The target is arsenate reductase from an unclassified Chloroflexota bacterium, possibly a single domain of it: MQVFGREDSQETRAALRFFKERRLALQFVDLRRKPIAAGELRRFAERLGAAALVDTAGRAWAEAGLGYLRMDDTELAARLLADQRLLRLPLVRVGNEFAAGRDEAGWKALLQRA

The starting design is a helical minibinder of 77 residues: SNEPTDEEDEELIRILQRRIAIVERLMNWASRQKSQSGDPDDQEFYEDLRDELWVIFTFLKLGLKEAQRRLARRQAQ

A model of the two together, with the target as the first chain:
């Protein structure tokens, strides 16, 4: 299981606690140290859609001034590659199952696959 | 003036559309090469190639959309 996030994110810490309390071994990828690799982002975007990966409630989204634009998934993916502060953290993967943001139903589903 | 004209943006849009079409064909080709290969090292190469082509594709699409929006904004003034 992989968790992509930032330790200063409440949603990331909630996910780490959720999986650790359930005794799941996980790899934490700290996005403060390195950006998510393009291939990993592509797999999340293909499975969930790029719109599901964007934190539209976040400061980075507000600062980018993008709310007036209607963007398709490809354009959103480019913006996520260019500015990973836009990501809806955490991003969680087990095999071919994916979740983005604070999604406890998604996290429960991932437990059945772990 | 250093700002692009409508004609310059229209030409840029045509160029970007052609490049996008080429990259899409390359991504499809890379996927077929991966699926046709029996060698795990070749399969990994074609997956990595598709990842890199996807990055190029997304930035071309962003550039295209920005040129289209700039043109539309100017025509609405």
């Amino acid at each position: 299981m992989q968790v992509f996030g930032r330790e200063d994110s409440q949603e990331t810490r909630a996910a780490l606690r959720f999986f650790k309390e359930r005794r799941l071994a996980l790899q934490f990828v700290d996005l403060r140290r390195k950006p998510i690799a393009a291939g990993e982002l592509r797999r999340f975007a293909e499975r969930l859609g790029a719109a599901a990966l964007v934190d539209t409630a976040g400061r980075a989204w507000a600062e980018a001034g993008l709310g007036y634009l209607r963007m398709d998934d490809t354009e959103l993916a480019a913006r996520l590659l260019a500015d990973q502060r836009l990501l809806r953290l955490p991003l969680v993967r087990v095999g071919n199952e994916f979740a983005a943001g604070r999604d406890e139903a998604g996290w429960k589903a991932l437990l059945q696959r772990a | 003036s250093n700002e692009p004209t409508d004609e310059e943006d229209e030409e840029l849009i045509r160029i970007l559309q052609r490049r996008i079409a080429i990259v899409e064909r390359l991504m499809n080709w890379a996927s077929r090469q991966k699926s046709q290969s029996g060698d795990p090292d070749d399969q990994e190469f074609y997956e990595d190639l598709r990842d890199e082509l996807w990055v190029i594709f997304t930035f071309l699409k962003l550039g295209l959309k920005e040129a289209q929006r700039r043109l539309a904004r100017r025509q609405a003034q």

Every structure and verdict here comes from computation, and no affinity has been measured.

The binder lays its second helix across the target. In the middle, its Trp54, Val55, Phe57, Thr58, Phe59 and Leu62 cover a largely nonpolar patch around the target's Thr74, Ala77, Ala78 and Leu81. At one end, the binder's Glu47, Arg50 and Asp51 face the target's Arg42, with the two acids also reaching Arg43. At the other, the binder's Lys61, Lys65, Glu66 and Arg69 meet a charged region that includes the target's Asp72, Glu75 and Arg79. Each mutant is built on the running best and compared with it.

Is Lys61His predicted to improve on the starting design? Yes, by a large margin. The binder's lysine forms a salt bridge with the target's loop residue Asp72 and rests on Thr74. Histidine hydrogen-bonds to Asp72 instead and packs against Asp72, Thr74 and Glu75, while the binder's Thr58 gains contact with the target's Leu81. A compact ring probably fits here better than a flexible chain. This mutant becomes the running best.

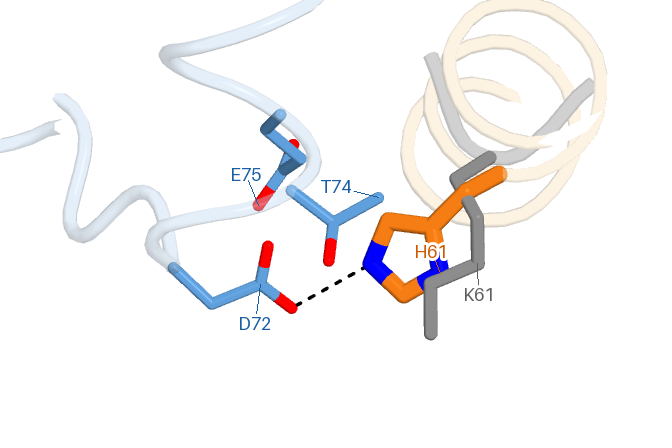
Lys61His beside the target's Asp72, Thr74 and Glu75, with the old side chain gray, the new one orange and target residues blue. Throughout, dashed lines are the polar contacts of just the one model drawn; the discussion ignores those that don't recur across predictions.

Does Arg25Ala bind more or less avidly than the running best? About equally, by prediction. Position 25 lies on the binder's first helix, and neither residue keeps a steady contact with the target. The mutation is not kept.

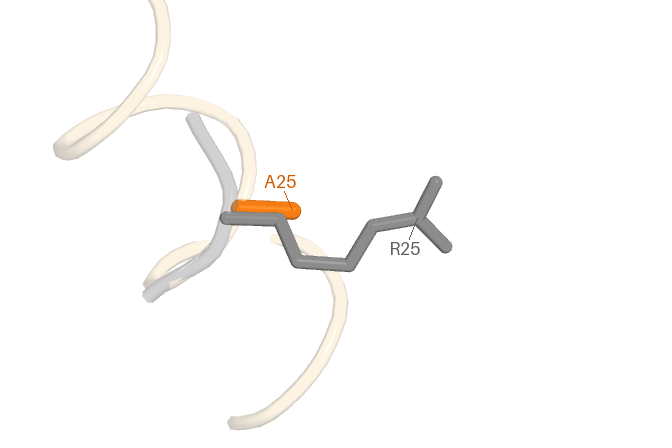
Arg25Ala, with no target residue near enough to be drawn.

Is Glu66Tyr worth making? Not for binding, where no real change is expected. The binder's glutamate pairs with the target's Arg79, whereas tyrosine finds no lasting partner. That salt bridge seems to contribute little, and the running best stands.

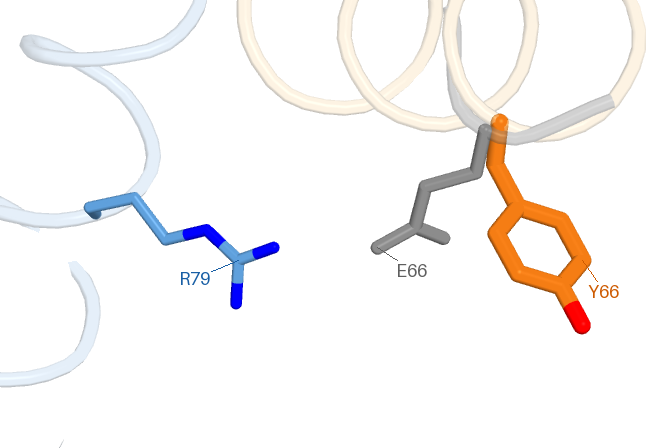
Glu66Tyr near the target's Arg79.

Would you expect Phe57Val+Lys65Asn to loosen the binder's hold? Yes, the modelled hold weakens. Valine hardly reaches the target's Thr74, which phenylalanine covers. Asparagine trades lysine's packing on the target's Glu75 for hydrogen bonds to Asp72 and Glu75, but the binder's His61 loses its own grip on Asp72. Lost packing or competition for that aspartate could be responsible; the paired mutations leave this open.

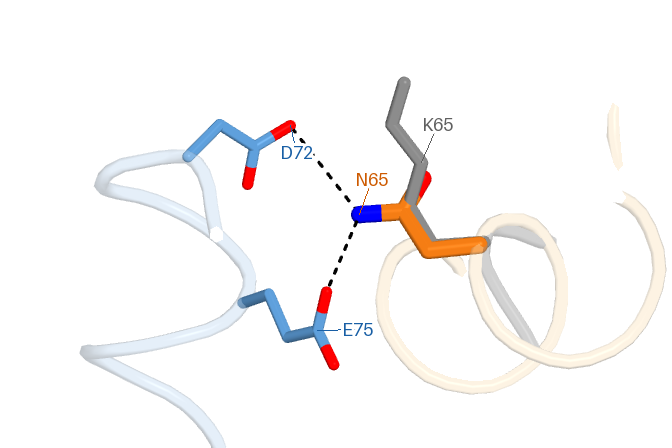
Lys65Asn with the target's Asp72 and Glu75.

Is it fair to say that Trp54Arg+Phe57Met outperforms the running best? No, its predicted binding is far poorer, and no reliable complex emerges. The binder's Trp54 normally lies against the target's Leu41, Arg42, Ala77 and Leu81. Arginine would bring positive charge to a greasy site beside another arginine, while methionine removes the ring on the target's Thr74. Either may contribute.

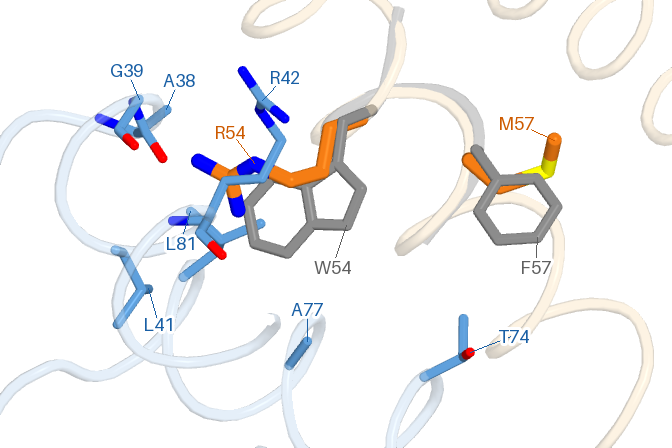
Trp54Arg+Phe57Met laid onto the earlier pose, near target residues including Leu41, Arg42, Thr74, Ala77 and Leu81.

What is the expected effect of Phe57Tyr on binding? Essentially none. Tyrosine sits on the target's Thr74 just as phenylalanine does, so the ring appears to do the same job with or without a hydroxyl. Phenylalanine stays.

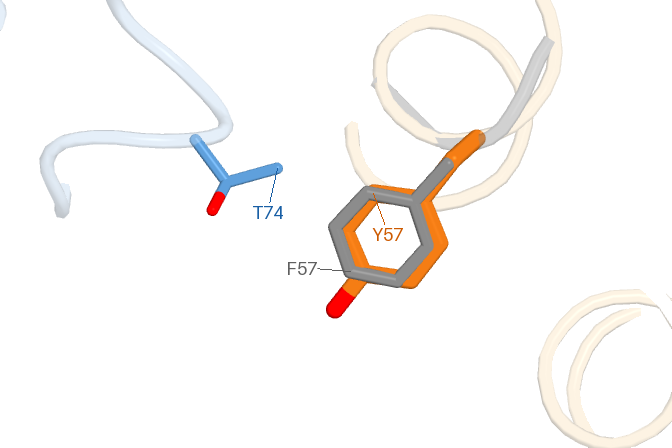
Phe57Tyr against the target's Thr74.

Is Glu47Arg predicted to be an improvement? No, the two are roughly equal. The binder gives up salt bridges to the target's Arg42 and Arg43 and puts a positive charge near Arg43. The contacts alone would suggest a penalty; perhaps side chains at this edge can turn toward water. Glu47 remains.

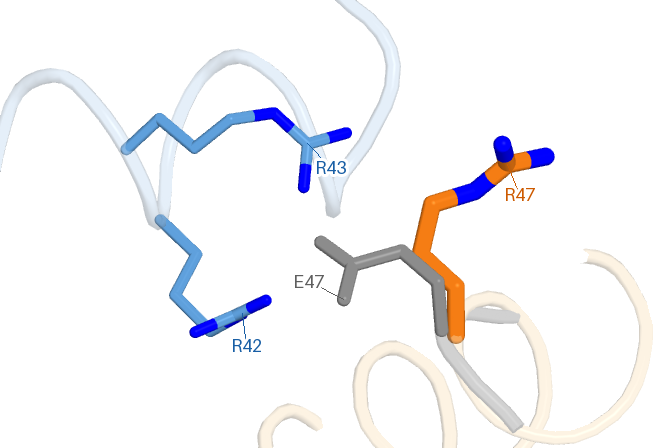
Glu47Arg near the target's Arg42 and Arg43.

Does Arg69Ser bind more or less avidly? Less avidly, according to the prediction. The binder's arginine packs on the target's Leu69, hydrogen-bonds to the backbone of Arg70 and forms a salt bridge with Glu75. Serine keeps none of this, probably because it is too short to reach, so arginine stays.

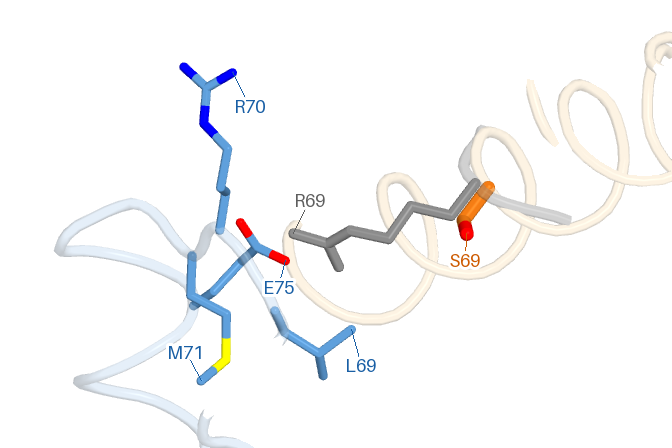
Arg69Ser with the target's Leu69, Arg70, Met71 and Glu75.

Would Glu47Arg+Phe59Leu be worthwhile? Probably not, as binding is predicted to fall. Arg47 again sits near the target's Arg43. The binder's Phe59 spans the target's Ala78, Leu81 and Ala82, but leucine only grazes Ala78, and neighboring binder residues lose some packing too. Since Glu47Arg alone makes little difference, the missing ring is the likelier cause.

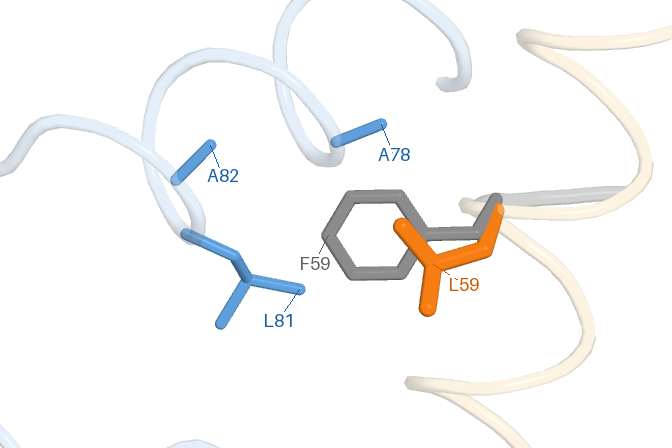
Phe59Leu over the target's Ala78, Leu81 and Ala82.

Should Glu47Asp+Trp54Leu loosen the hold? Yes, drastically in the prediction, which finds no dependable placement for the binder. Aspartate retains the charge facing the target's Arg42 and Arg43, at a position that tolerates even reversal. Suspicion therefore falls on leucine, which is nonpolar but offers much less surface than tryptophan, though it is not tested alone.

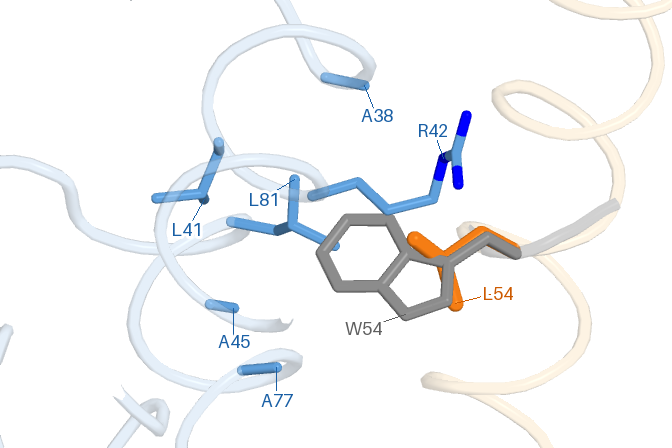
Trp54Leu laid onto the earlier pose, among target residues including Leu41, Arg42, Ala77 and Leu81.

Can we say that Val55Leu+Thr58Glu outperforms the running best? No, it is predicted to do far worse, with no trustworthy bound arrangement. The binder's Val55 rests on the target's Leu81, and its Thr58 nestles against Thr74, Ala78 and Leu81. Glutamate would push a charge into this mostly nonpolar center, and leucine might crowd it. We cannot divide the blame.

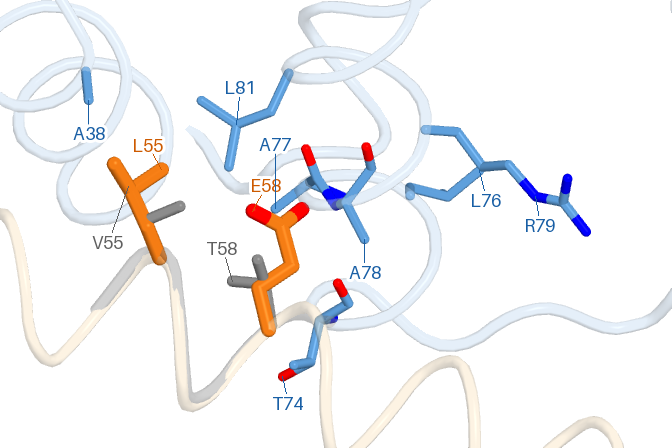
Val55Leu+Thr58Glu laid onto the earlier pose, near target residues including Thr74, Ala77, Ala78 and Leu81.

What should Asp51Ser do to binding? It is expected to have little effect. The binder's aspartate touches the target's Gly39 and forms salt bridges with Arg42 and Arg43. Serine offers a hydrogen bond to Arg42, while the binder's Arg50 picks up a salt bridge with the target's Glu46. These may compensate, and the running best is unchanged.

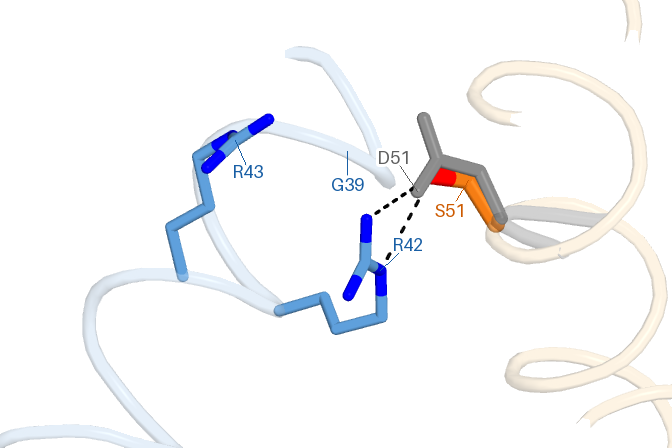
Asp51Ser with the target's Gly39, Arg42 and Arg43.

Is Pro40Ser+Thr58Val predicted to beat the running best? No, they come out about level. The binder's position 40 has no steady target contact either way. Valine, similar in shape to threonine, still packs on the target's Thr74 and Ala78, though no longer on Leu81, and the binder's Leu62 slips off the target's Glu75. The pair is not adopted.

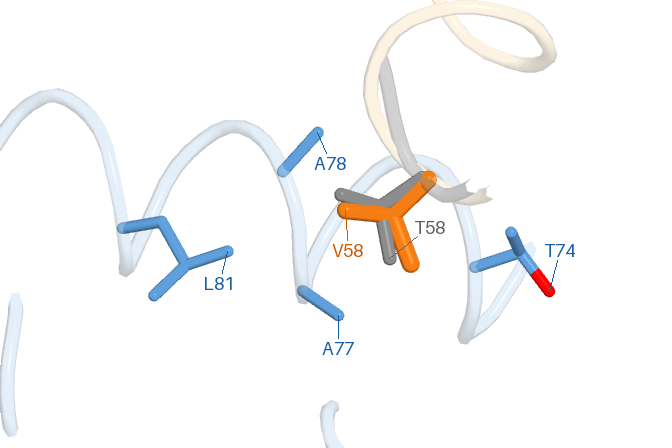
Thr58Val with the target's Thr74, Ala77, Ala78 and Leu81.

Does Glu66Pro bind more or less avidly? Far less avidly, by computation. The salt bridge to the target's Arg79 goes, and proline merely brushes Glu75. Yet tyrosine loses that bridge harmlessly, so the likelier trouble is proline distorting the helix. Consistent with that, the binder's Thr58, Phe59 and His61 all lose contacts, including the hydrogen bond to the target's Asp72.

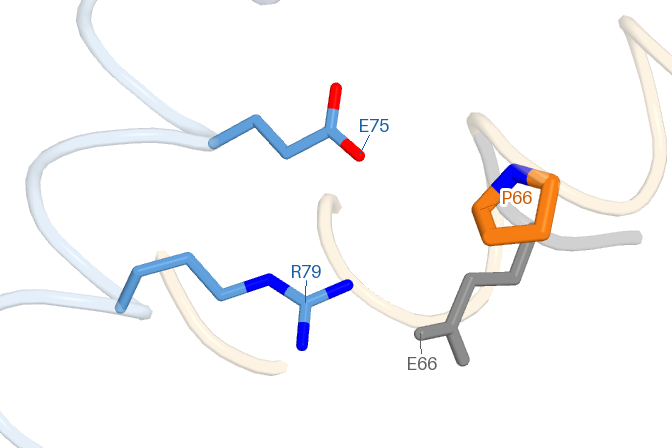
Glu66Pro near the target's Glu75 and Arg79.

Is Arg50Asp+Thr58Val worth making? Probably, yes: a gain in binding is predicted. The binder's Arg50 lies against the target's Arg42, positive beside positive, and aspartate turns that encounter into a salt bridge. Val58 again packs on the target's Thr74 and Ala78. Since valine brings no gain alongside Pro40Ser, the charge reversal looks like the cause. Both mutations enter the running best.

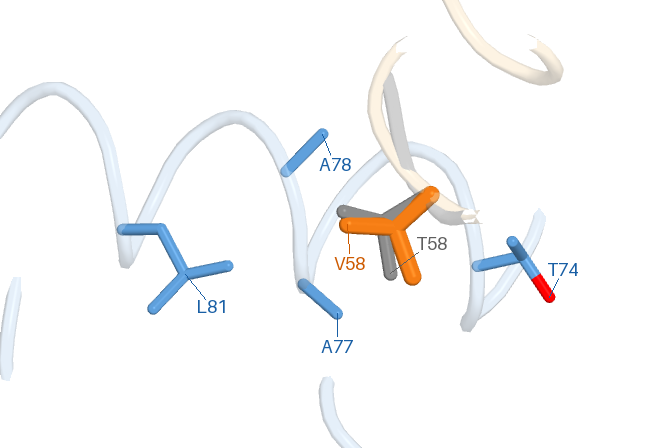
Thr58Val against the target's Thr74, Ala77, Ala78 and Leu81.

Would you expect Glu66Gln to loosen the hold? No, the predicted hold is about the same. The binder's neutral glutamine makes only glancing contact with the target's Arg79, again suggesting that the salt bridge is dispensable. Glutamate stays.

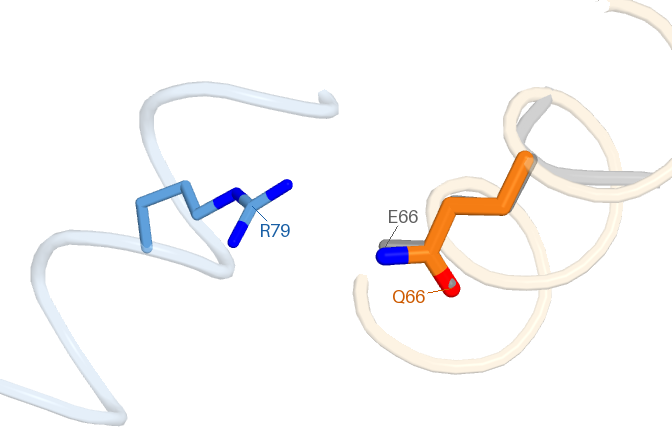
Glu66Gln beside the target's Arg79.

Is it true that Trp54Gly outperforms the running best? No, predicted binding collapses, and no convincing complex forms. Glycine removes the whole side chain that now covers the target's Arg42, Ala77 and Leu81, and may also destabilize the binder's helix. With this mutation made alone, we can tie the loss to position 54.

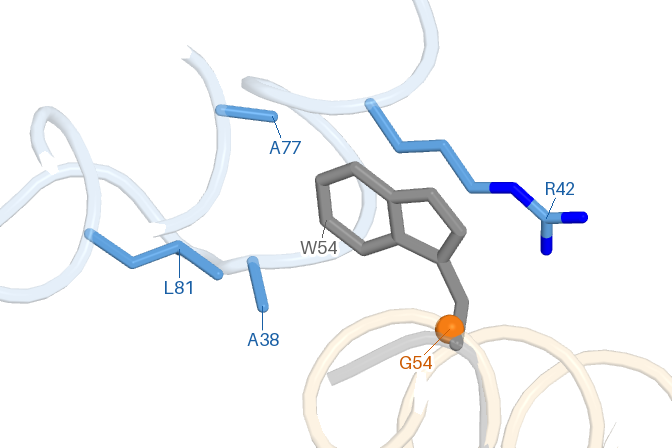
Trp54Gly laid onto the earlier pose, with the target's Ala38, Arg42, Ala77 and Leu81.

What is the expected effect of Asp51His+Trp54Ile? Binding should diminish sharply, and the binder finds no secure position. Histidine removes the acid facing the target's Arg42 and Arg43, and isoleucine replaces the broad tryptophan ring with a smaller, branched group. The earlier mutants point toward position 54, although the bulk of histidine may also hurt.

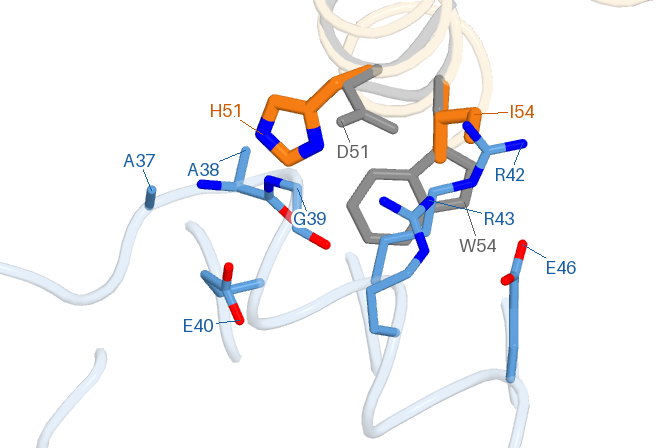
Asp51His+Trp54Ile laid onto the earlier pose, near target residues including Ala38, Gly39, Arg42 and Arg43.

Is Val58Thr predicted to improve on the running best? No, it is roughly equal. Both side chains pack on the target's Thr74 and Ala78. Because restoring threonine leaves the earlier gain intact, that gain can be credited to Arg50Asp. Valine is retained.

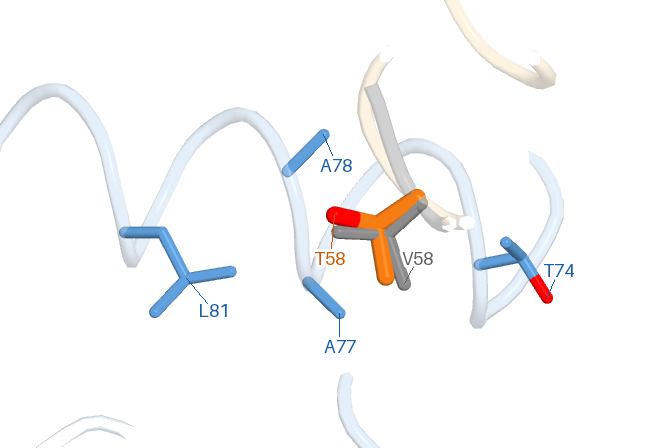
Val58Thr with the target's Thr74, Ala77, Ala78 and Leu81.

The best design overall carries Arg50Asp+Thr58Val+Lys61His. It is predicted to bind far better than the starting design, with a confidently modelled interface.

Its sequence is: SNEPTDEEDEELIRILQRRIAIVERLMNWASRQKSQSGDPDDQEFYEDLDDELWVIFVFLHLGLKEAQRRLARRQAQ

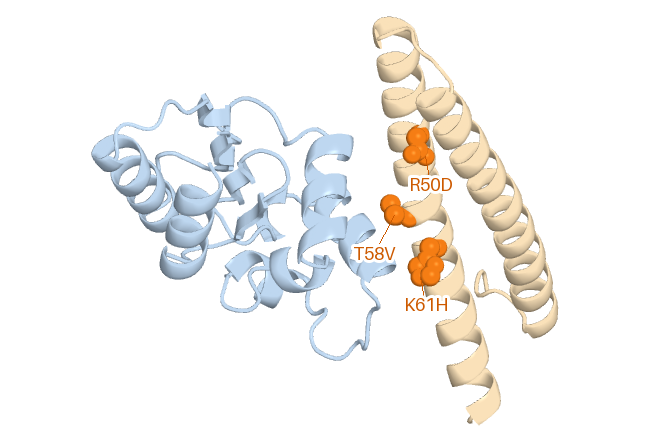
The final complex, with the target pale blue, the binder pale orange and the side chains that differ from the start as orange spheres.

What, then, does this target want? The predictions favor an unbroken helix with a nonpolar center laid over the target's Thr74, Ala77, Ala78 and Leu81. On the binder, that means tryptophan at 54, phenylalanine at 59 and a small, uncharged, branched residue at 58, either valine or threonine. Phenylalanine and tyrosine serve equally at 57, and Val55 and Leu62 complete the packing.

Around that center, the predictions favor aspartate at binder position 50 to meet the target's Arg42, histidine at 61 to fit against its Asp72, Thr74 and Glu75, and arginine at 69 to reach its loop and Glu75. The salt bridges from binder positions 47, 51 and 66 each appear replaceable. They argue against replacing Trp54, shortening Arg69 or putting proline into the contact helix and, less certainly because the mutations come in pairs, against shrinking the rings at 57 and 59 or burying a charge at 58.